Substitutions in a minibinder against glia maturation factor

The target was glia maturation factor from jawed vertebrates (Gnathostomata).

Target sequence: IESLVVCDVDEDLVKKLKEFRFRKETNNAAIVMKIDKDKQLVILDEEHEDISPDDLKDELPERQPRYPLNEQPYQHDDGRVSYPLCFIFSSPVGCRPEQQMMYAGSKNKLVQTVQLTKVFEIRNTEDLTEEWLREKLGFFR

Starting sequence of the 89-residue minibinder: ESELEKVIDLFAEYNGKENAIEALEKMLKVASKTKDPEEFEYSLMQIYFFFQGDLPYEILEEKVKKILGEEALKIFREIKEAYEKKFNQ

Co-folded model of the target and the binder:
Amino acid sequence: IESLVVCDVDEDLVKKLKEFRFRKETNNAAIVMKIDKDKQLVILDEEHEDISPDDLKDELPERQPRYPLNEQPYQHDDGRVSYPLCFIFSSPVGCRPEQQMMYAGSKNKLVQTVQLTKVFEIRNTEDLTEEWLREKLGFFR
Amino acid sequence: ESELEKVIDLFAEYNGKENAIEALEKMLKVASKTKDPEEFEYSLMQIYFFFQGDLPYEILEEKVKKILGEEALKIFREIKEAYEKKFNQ
Repeated sequence: IESLVVCDVDEDLVKKLKEFRFRKETNNAAIVMKIDKDKQLVILDEEHEDISPDDLKDELPERQPRYPLNEQPYQHDDGRVSYPLCFIFSSPVGCRPEQQMMYAGSKNKLVQTVQLTKVFEIRNTEDLTEEWLREKLGFFR
Repeated sequence: ESELEKVIDLFAEYNGKENAIEALEKMLKVASKTKDPEEFEYSLMQIYFFFQGDLPYEILEEKVKKILGEEALKIFREIKEAYEKKFNQ
């Protein structure tokens, strides 16, 4: 229980996420976040522009957790197009237990801090696909 | 492969697509075989976080008590309290 950690969000990352949320571009984009263990902070790992969800999965470590945030166009049944921010907790099989615990315990603090609403989880990076995201987003019609 | 690793593997198999209570019970039964107290505590923490969004806490607590007993329930409640304290800092 003493080893339980809830990381705060780095202030520079909060600023970056605000900029990302209000970007005017309509292309696919993603931000990947990670935990800095020594600082116990969620920090920026990578930024990607013009990246599909299918290509994004190839940028994620197969054996380390990450917090990708994806934005892509979504066409609703009535023809309206929106640009939802999809937060994805990637926690693949084979991660070290201590690392997995740190990410699992810090996820909701990050989500609350940046007021994210579409929160999903994967246990294999191969599960992150455009089809999978559309299916998950269809629930919110 | 340790019991903790087995819990993590069951977690990956579940992935929100199957009966959450059945998955919880399987993970608790695997955790019950853990001999190392630190590993047992980590398994309970993983179970706590994994099911936070899928099941009400009261269901988690009830199953922990039923399958693992009162000592494990005490640890599980301490995990919840420690998490809530750190979350609200």

All structures and binding outcomes described here were computed predictions, not measurements.

In round 1, Lys86 to Tyr, in binder helix 5, was predicted to bind far worse than the parent, meaning the best design so far. The lysine had lain against target Leu4 and Val6 and hydrogen-bonded to the Leu4 backbone. The variant could not be placed reliably, perhaps because a rigid ring fitted poorly where a slender, flexible chain had been.

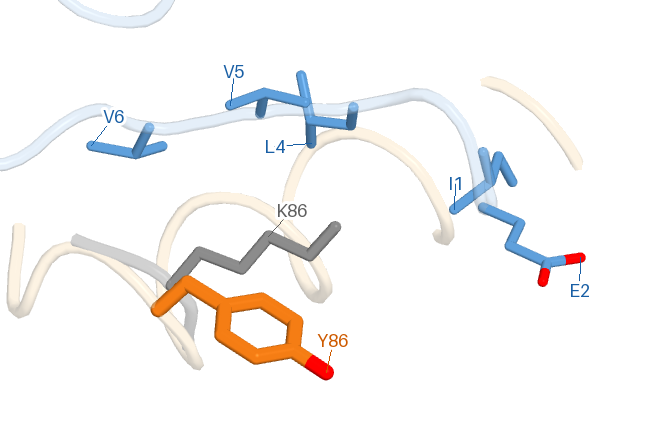
Binder Lys86 to Tyr near target Leu4 and Val6, with the old side chain gray, the new one orange and target residues blue. Each close-up shows one of several predicted models, with close polar atoms joined by dashes; the text goes by what most predictions agree on, which may be fewer bonds.

Round 2 tested Ile79 to Val in the same helix, and the predicted effect was strongly negative. Isoleucine had rested against target Ile1, whereas valine yielded no dependable complex. Being one carbon smaller, it may have left this nonpolar contact underfilled.

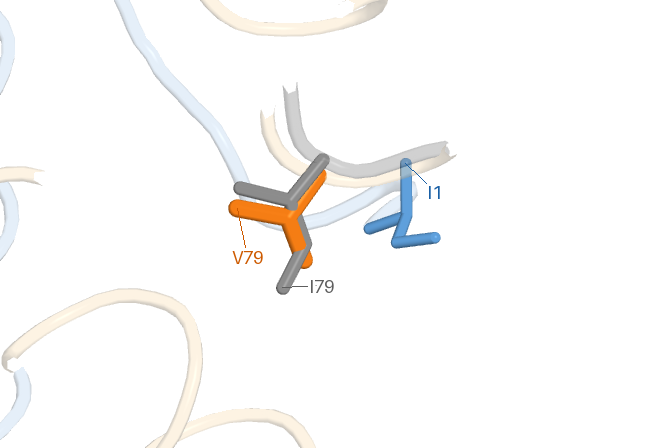
Binder Ile79 to Val beside target Ile1.

In round 3, Phe87 to Glu, also in helix 5, greatly underperformed in silico. Phenylalanine had contacted target Asn108, Lys109 and Gln112, with a backbone hydrogen bond to Lys109. The variant's position was uncertain, suggesting that a charge complementary to that lysine could not replace the ring's broad surface.

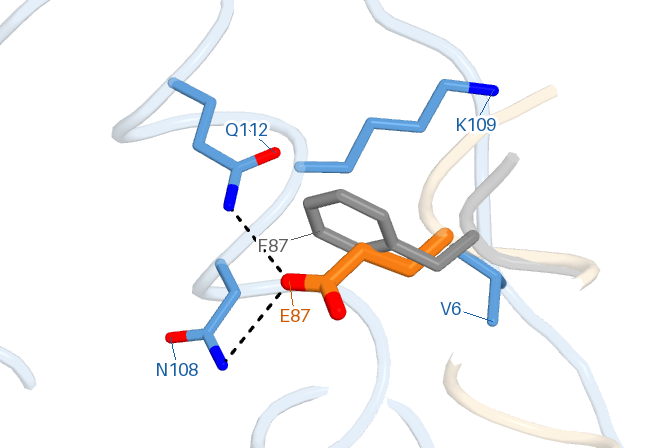
Binder Phe87 to Glu with target Asn108, Lys109 and Gln112.

Binder Lys86 to Phe, in round 4, was predicted to diminish binding sharply. No trustworthy arrangement replaced the lysine's contacts with target Leu4 and Val6. Both aromatic substitutions had now fared poorly, which pointed to ring bulk or the loss of lysine's charged tip as possible causes.

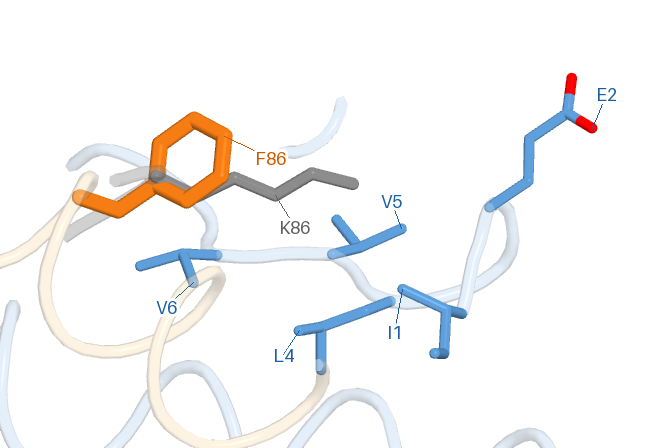
Binder Lys86 to Phe near target Leu4, Val5 and Val6.

Round 5 changed binder Phe87 to Gln, and the variant was predicted to bind much worse. Its placement against target Asn108, Lys109 and Gln112, the ring's former partners, could not be established. Since glutamine is neutral, the missing ring was a likelier explanation for both results here than glutamate's charge.

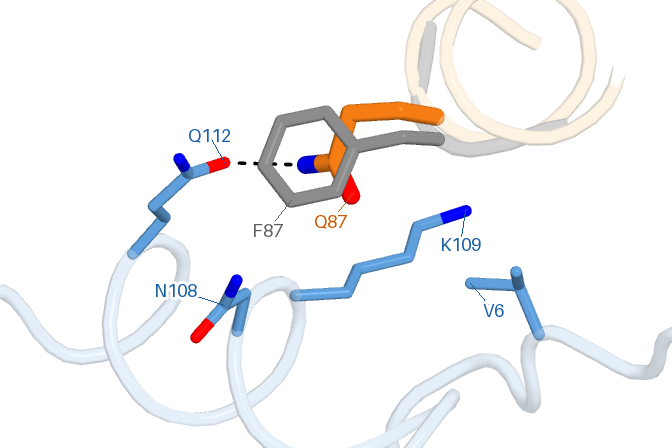
Binder Phe87 to Gln with target Asn108, Lys109 and Gln112.

For Phe49 to Asn in binder helix 3, tested in round 6, the predicted effect was large and negative. The ring had covered target Leu4, Met101, Ala104 and Gly105, a nonpolar patch where small residues leave room for a large side chain. Asparagine gave no reliable complex and was probably unable to fill that space.

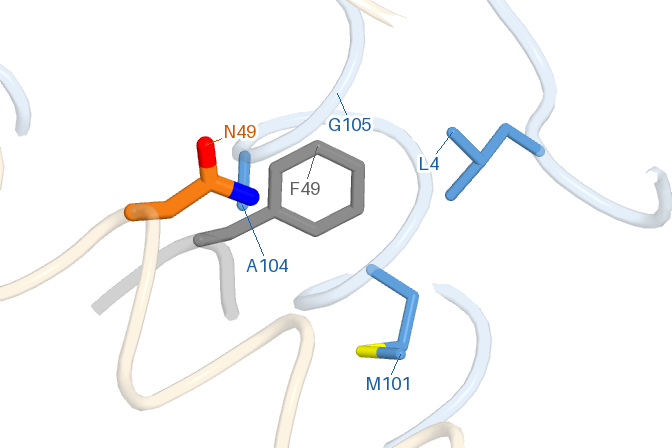
Binder Phe49 to Asn with target Leu4, Met101, Ala104 and Gly105.

In round 7, binder Phe49 to Glu underperformed in silico by a wide margin. Again the bound arrangement was unresolved. Glutamate lacked the ring's flat surface and would presumably have paid a further price for burying a charge near target Leu4 and Met101.

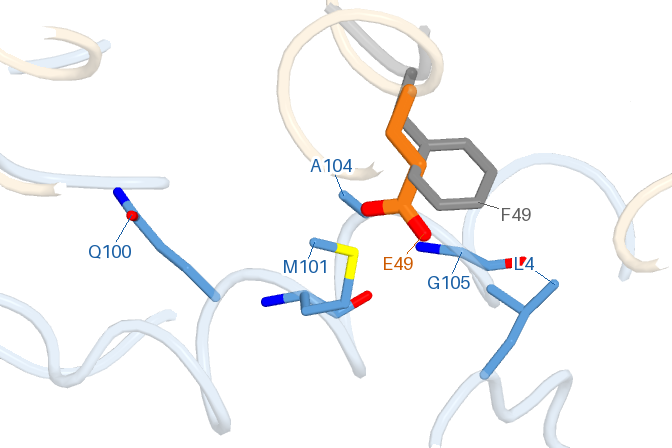
Binder Phe49 to Glu with target Leu4, Met101, Ala104 and Gly105.

Round 8 introduced Ile8 to Met in binder helix 1, which was predicted to boost binding greatly. Isoleucine had touched target Pro97, whereas methionine lay against target Gln100 and Arg123, plausibly because its longer, unbranched chain could follow their aliphatic portions. Elsewhere, hydrogen bonds formed from the binder's Ala12 backbone to target Lys136 and from binder Gln46 to target Gln100, and binder Lys17 met target Phe139. Binder Lys86 lost its hydrogen bond to the target Leu4 backbone, so that bond appeared dispensable. This variant became the parent.

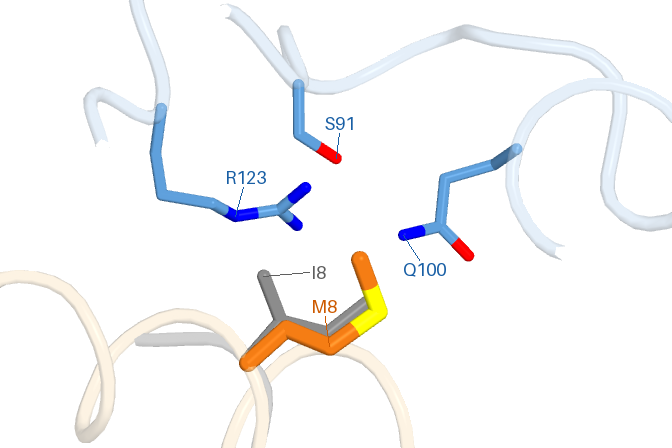
Binder Ile8 to Met with target Ser91, Gln100 and Arg123.

With Gln46 to Leu in helix 3, the binder of round 9 was predicted to bind worse. Leucine still touched target Gln100 and Met101 but could not supply glutamine's hydrogen bond to Gln100. Target Arg123 also lost its contact with binder Met8 and a salt bridge with binder Asp9. New packing by binder Leu4, Phe11 and Ala12 apparently did not compensate, and the parent was retained.

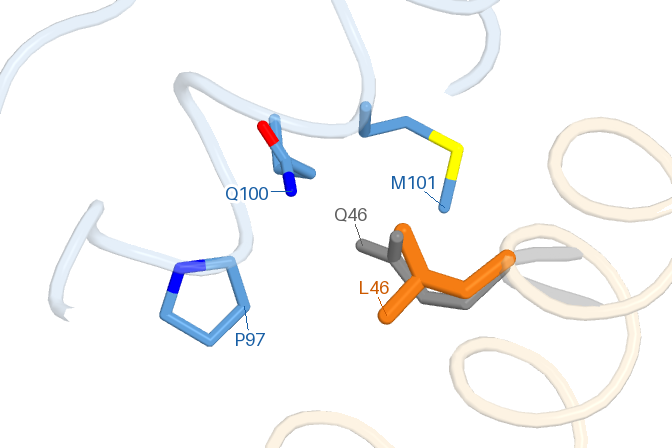
Binder Gln46 to Leu with target Pro97, Gln100 and Met101.

In round 10, Tyr83 to Met in binder helix 5 was predicted to diminish binding severely. Tyrosine had nestled against target Leu4 and Val6, and the variant had no well-defined position on the target. A flexible hydrophobic chain seemed a poor replacement for the broad ring.

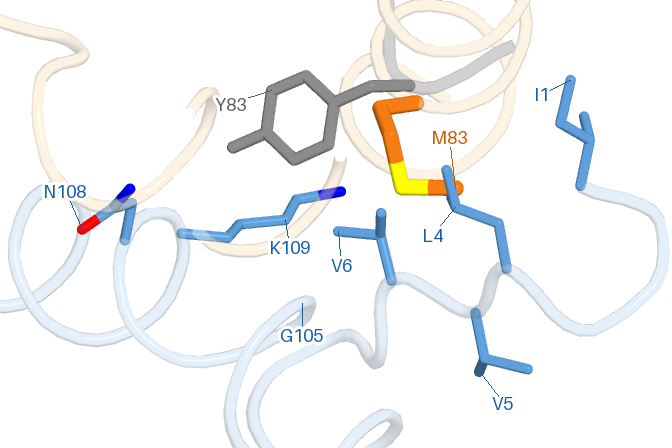
Binder Tyr83 to Met among target residues including Leu4, Val5 and Val6.

Round 11 tested Tyr42 to Gln in binder helix 3, with a strongly negative predicted effect. Tyrosine had leaned on target Met101, which glutamine only grazed, probably leaving that nonpolar side chain less well covered. Helix 1 also rearranged its contacts, gaining packing on target Pro97 while binder Met8 and Asp9 lost their interactions with target Arg123.

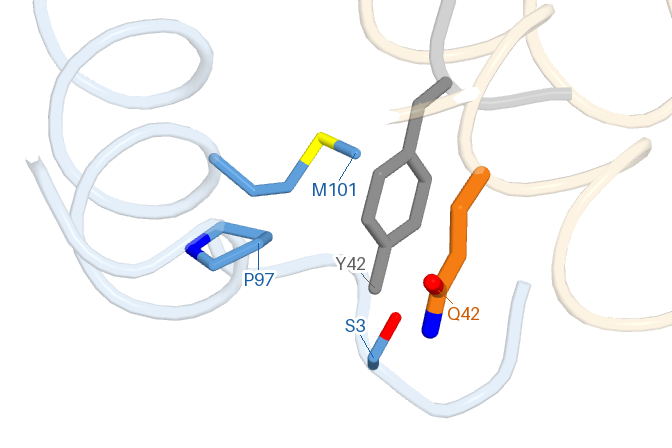
Binder Tyr42 to Gln with target Ser3, Pro97 and Met101.

In round 12, Phe11 to Ile in binder helix 1 outperformed the parent in silico. Both side chains merely brushed target Glu121, so direct contact did not explain the gain. Neighboring binder Ala12 now met target Glu121 and Arg123, while binder Phe50 drew back from Glu121. The smaller side chain may have let helix 1 settle closer. The substitution was carried forward alongside Met8.

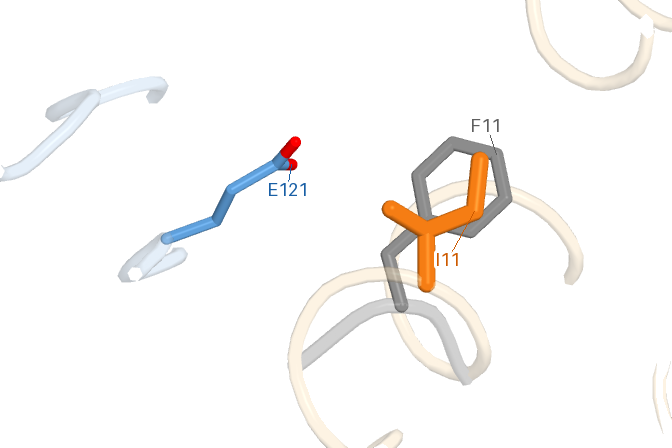
Binder Phe11 to Ile beside target Glu121.

Round 13 repeated binder Gln46 to Leu on this parent, and the variant was predicted to bind far worse. Leucine kept contact with target Met101, but the hydrogen bond to target Gln100 disappeared, as did the interactions of binder Glu5 and Met8 with target Arg123. Setbacks on both parents suggested that this position needed a polar partner for Gln100.

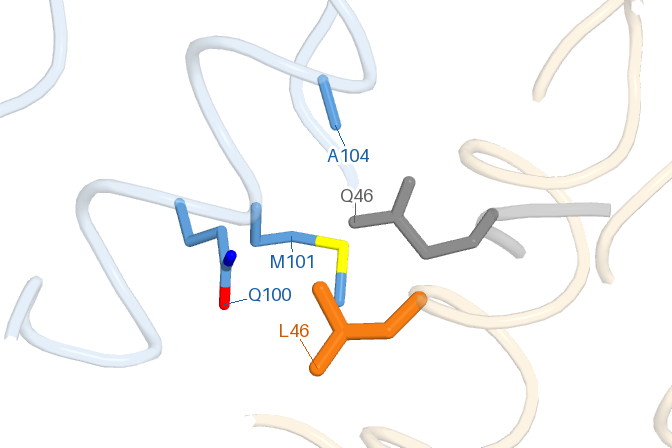
Binder Gln46 to Leu with target Gln100, Met101 and Ala104.

The predicted effect of Phe50 to Gln in binder helix 3, in round 14, was sharply negative. Phenylalanine had only skimmed target Glu121, and glutamine made no persistent target contact. The binder shifted, however, and its Glu5 lost a salt bridge with target Arg123. The ring may have helped support the binder's shape or orientation.

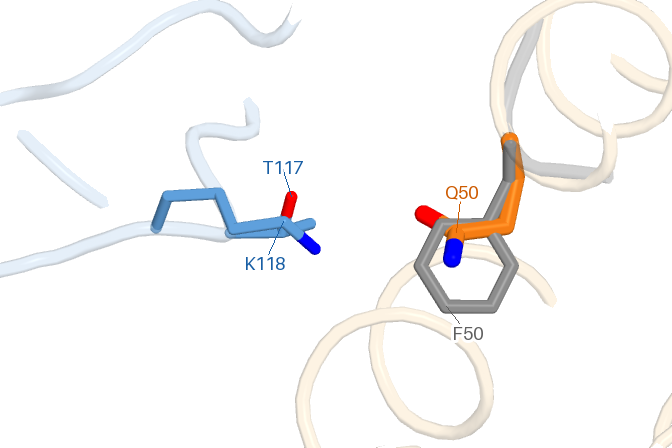
Binder Phe50 to Gln with target Thr117 and Lys118.

In round 15, Glu38 to Lys in binder helix 3 left predicted binding essentially unchanged. Glutamate had made no lasting target contact, and lysine only brushed target Ile1 and Ser3, consistent with a peripheral site tolerant of either charge. The salt bridge between binder Glu5 and target Arg123 was lost without evident cost. The substitution was not kept.

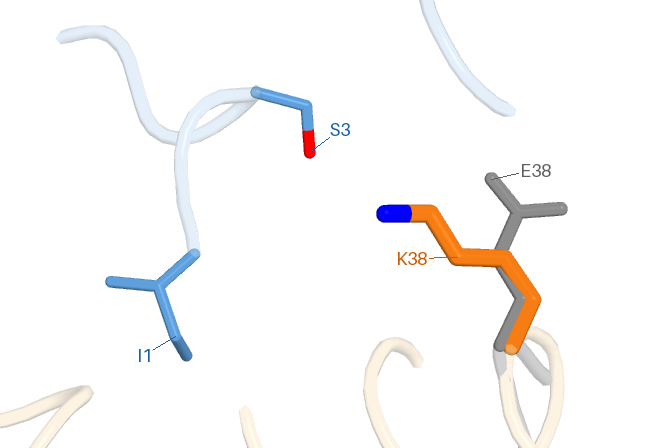
Binder Glu38 to Lys near target Ile1 and Ser3.

Round 16 changed Glu5 to Gln in binder helix 1, which was predicted to diminish binding greatly. The neutral amide lost the salt bridge with target Arg123 and found no stable partner. Charge pairing may have contributed, but the same bridge had vanished harmlessly in round 15, so the contacts did not fully explain this result.

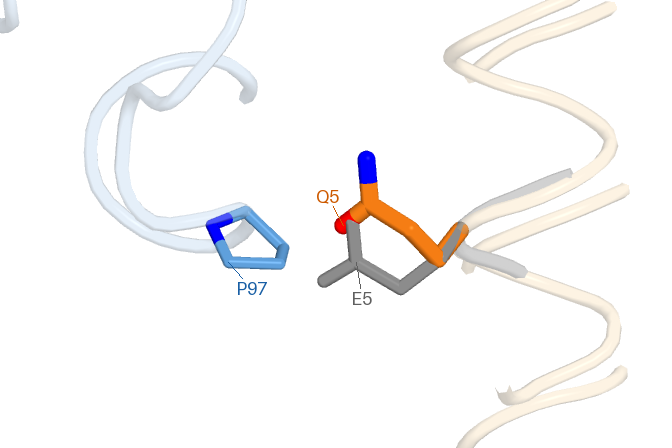
Binder Glu5 to Gln with target Pro97.

With Glu41 to Lys in helix 3, the binder of round 17 was predicted to bind about as well as the parent. Glutamate had touched target Ile1 and hydrogen-bonded to its backbone, whereas lysine held no steady contact. Binder Met45 also left Ile1, and binder Gln52 lost its hydrogen bond to target Asn108. These interactions were perhaps minor, or offset by new packing of binder Phe87 against target Gln112. The parent stayed in place.

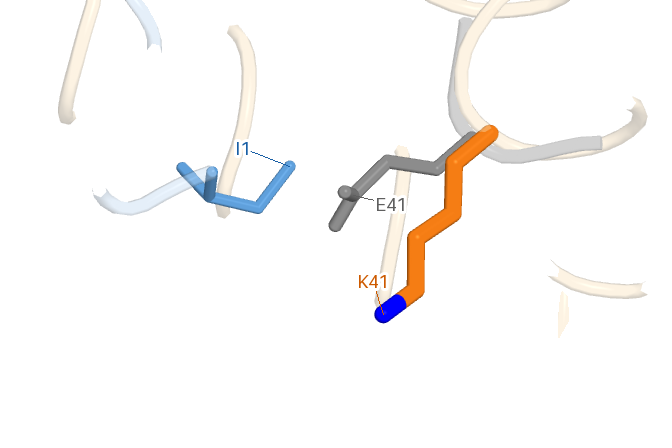
Binder Glu41 to Lys beside target Ile1.

In round 18, binder Phe49 to Leu underperformed heavily in silico. Phenylalanine had covered target Leu4, Ala104 and Gly105, with a backbone hydrogen bond to target Asn108, and the leucine variant could not be positioned with confidence. Together with the asparagine and glutamate results, this implied that the site called for the ring's size and shape, beyond hydrophobicity alone.

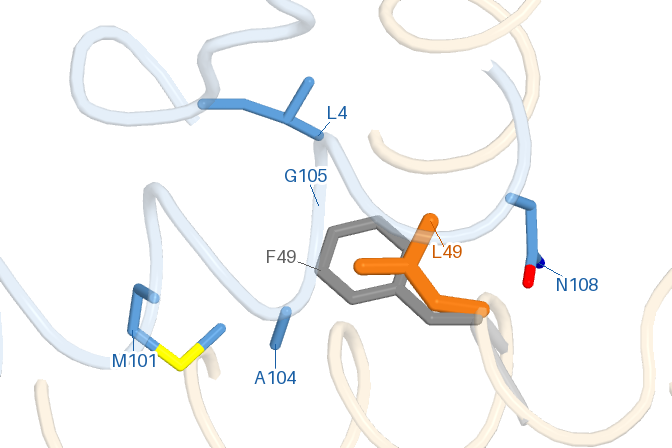
Binder Phe49 to Leu with target Leu4, Ala104, Gly105 and Asn108.

The best design overall was that of round 12, carrying Ile8 to Met and Phe11 to Ile. It was predicted to bind far better than the starting design, and its interface was modeled with confidence.

Final sequence: ESELEKVMDLIAEYNGKENAIEALEKMLKVASKTKDPEEFEYSLMQIYFFFQGDLPYEILEEKVKKILGEEALKIFREIKEAYEKKFNQ

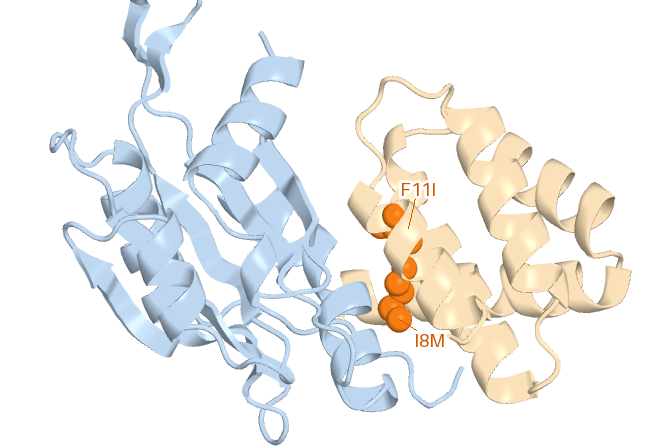
The whole final complex, with the target pale blue, the binder pale orange and the side chains that differ from the start as orange spheres.

Overall, the predictions favored a binder that covered the target's N-terminal segment and the helix spanning Pro97 to Gln112 with large side chains. On the binder, this meant aromatic rings at position 49 over target Leu4, Ala104 and Gly105, at 42 against target Pro97 and Met101, at 83 against target Leu4 and Val6, and at 87 beside target Lys109. Isoleucine was preferred at binder position 79, lysine at 86, and glutamine at 46 for its hydrogen bond to target Gln100. In binder helix 1, the models favored a flexible Met8 reaching target Gln100 and Arg123 and the smaller Ile11, with acidic Glu5 and Asp9 paired to Arg123, although Asp9 was never varied.

Charge reversal at binder positions 38 and 41 was tolerated but brought no predicted benefit. The predictions argued against replacing the interface rings with polar or aliphatic side chains, shortening Ile79, placing a ring at 86, making Gln46 nonpolar or neutralizing Glu5. They also favored keeping binder Phe50, despite its slight contact with the target.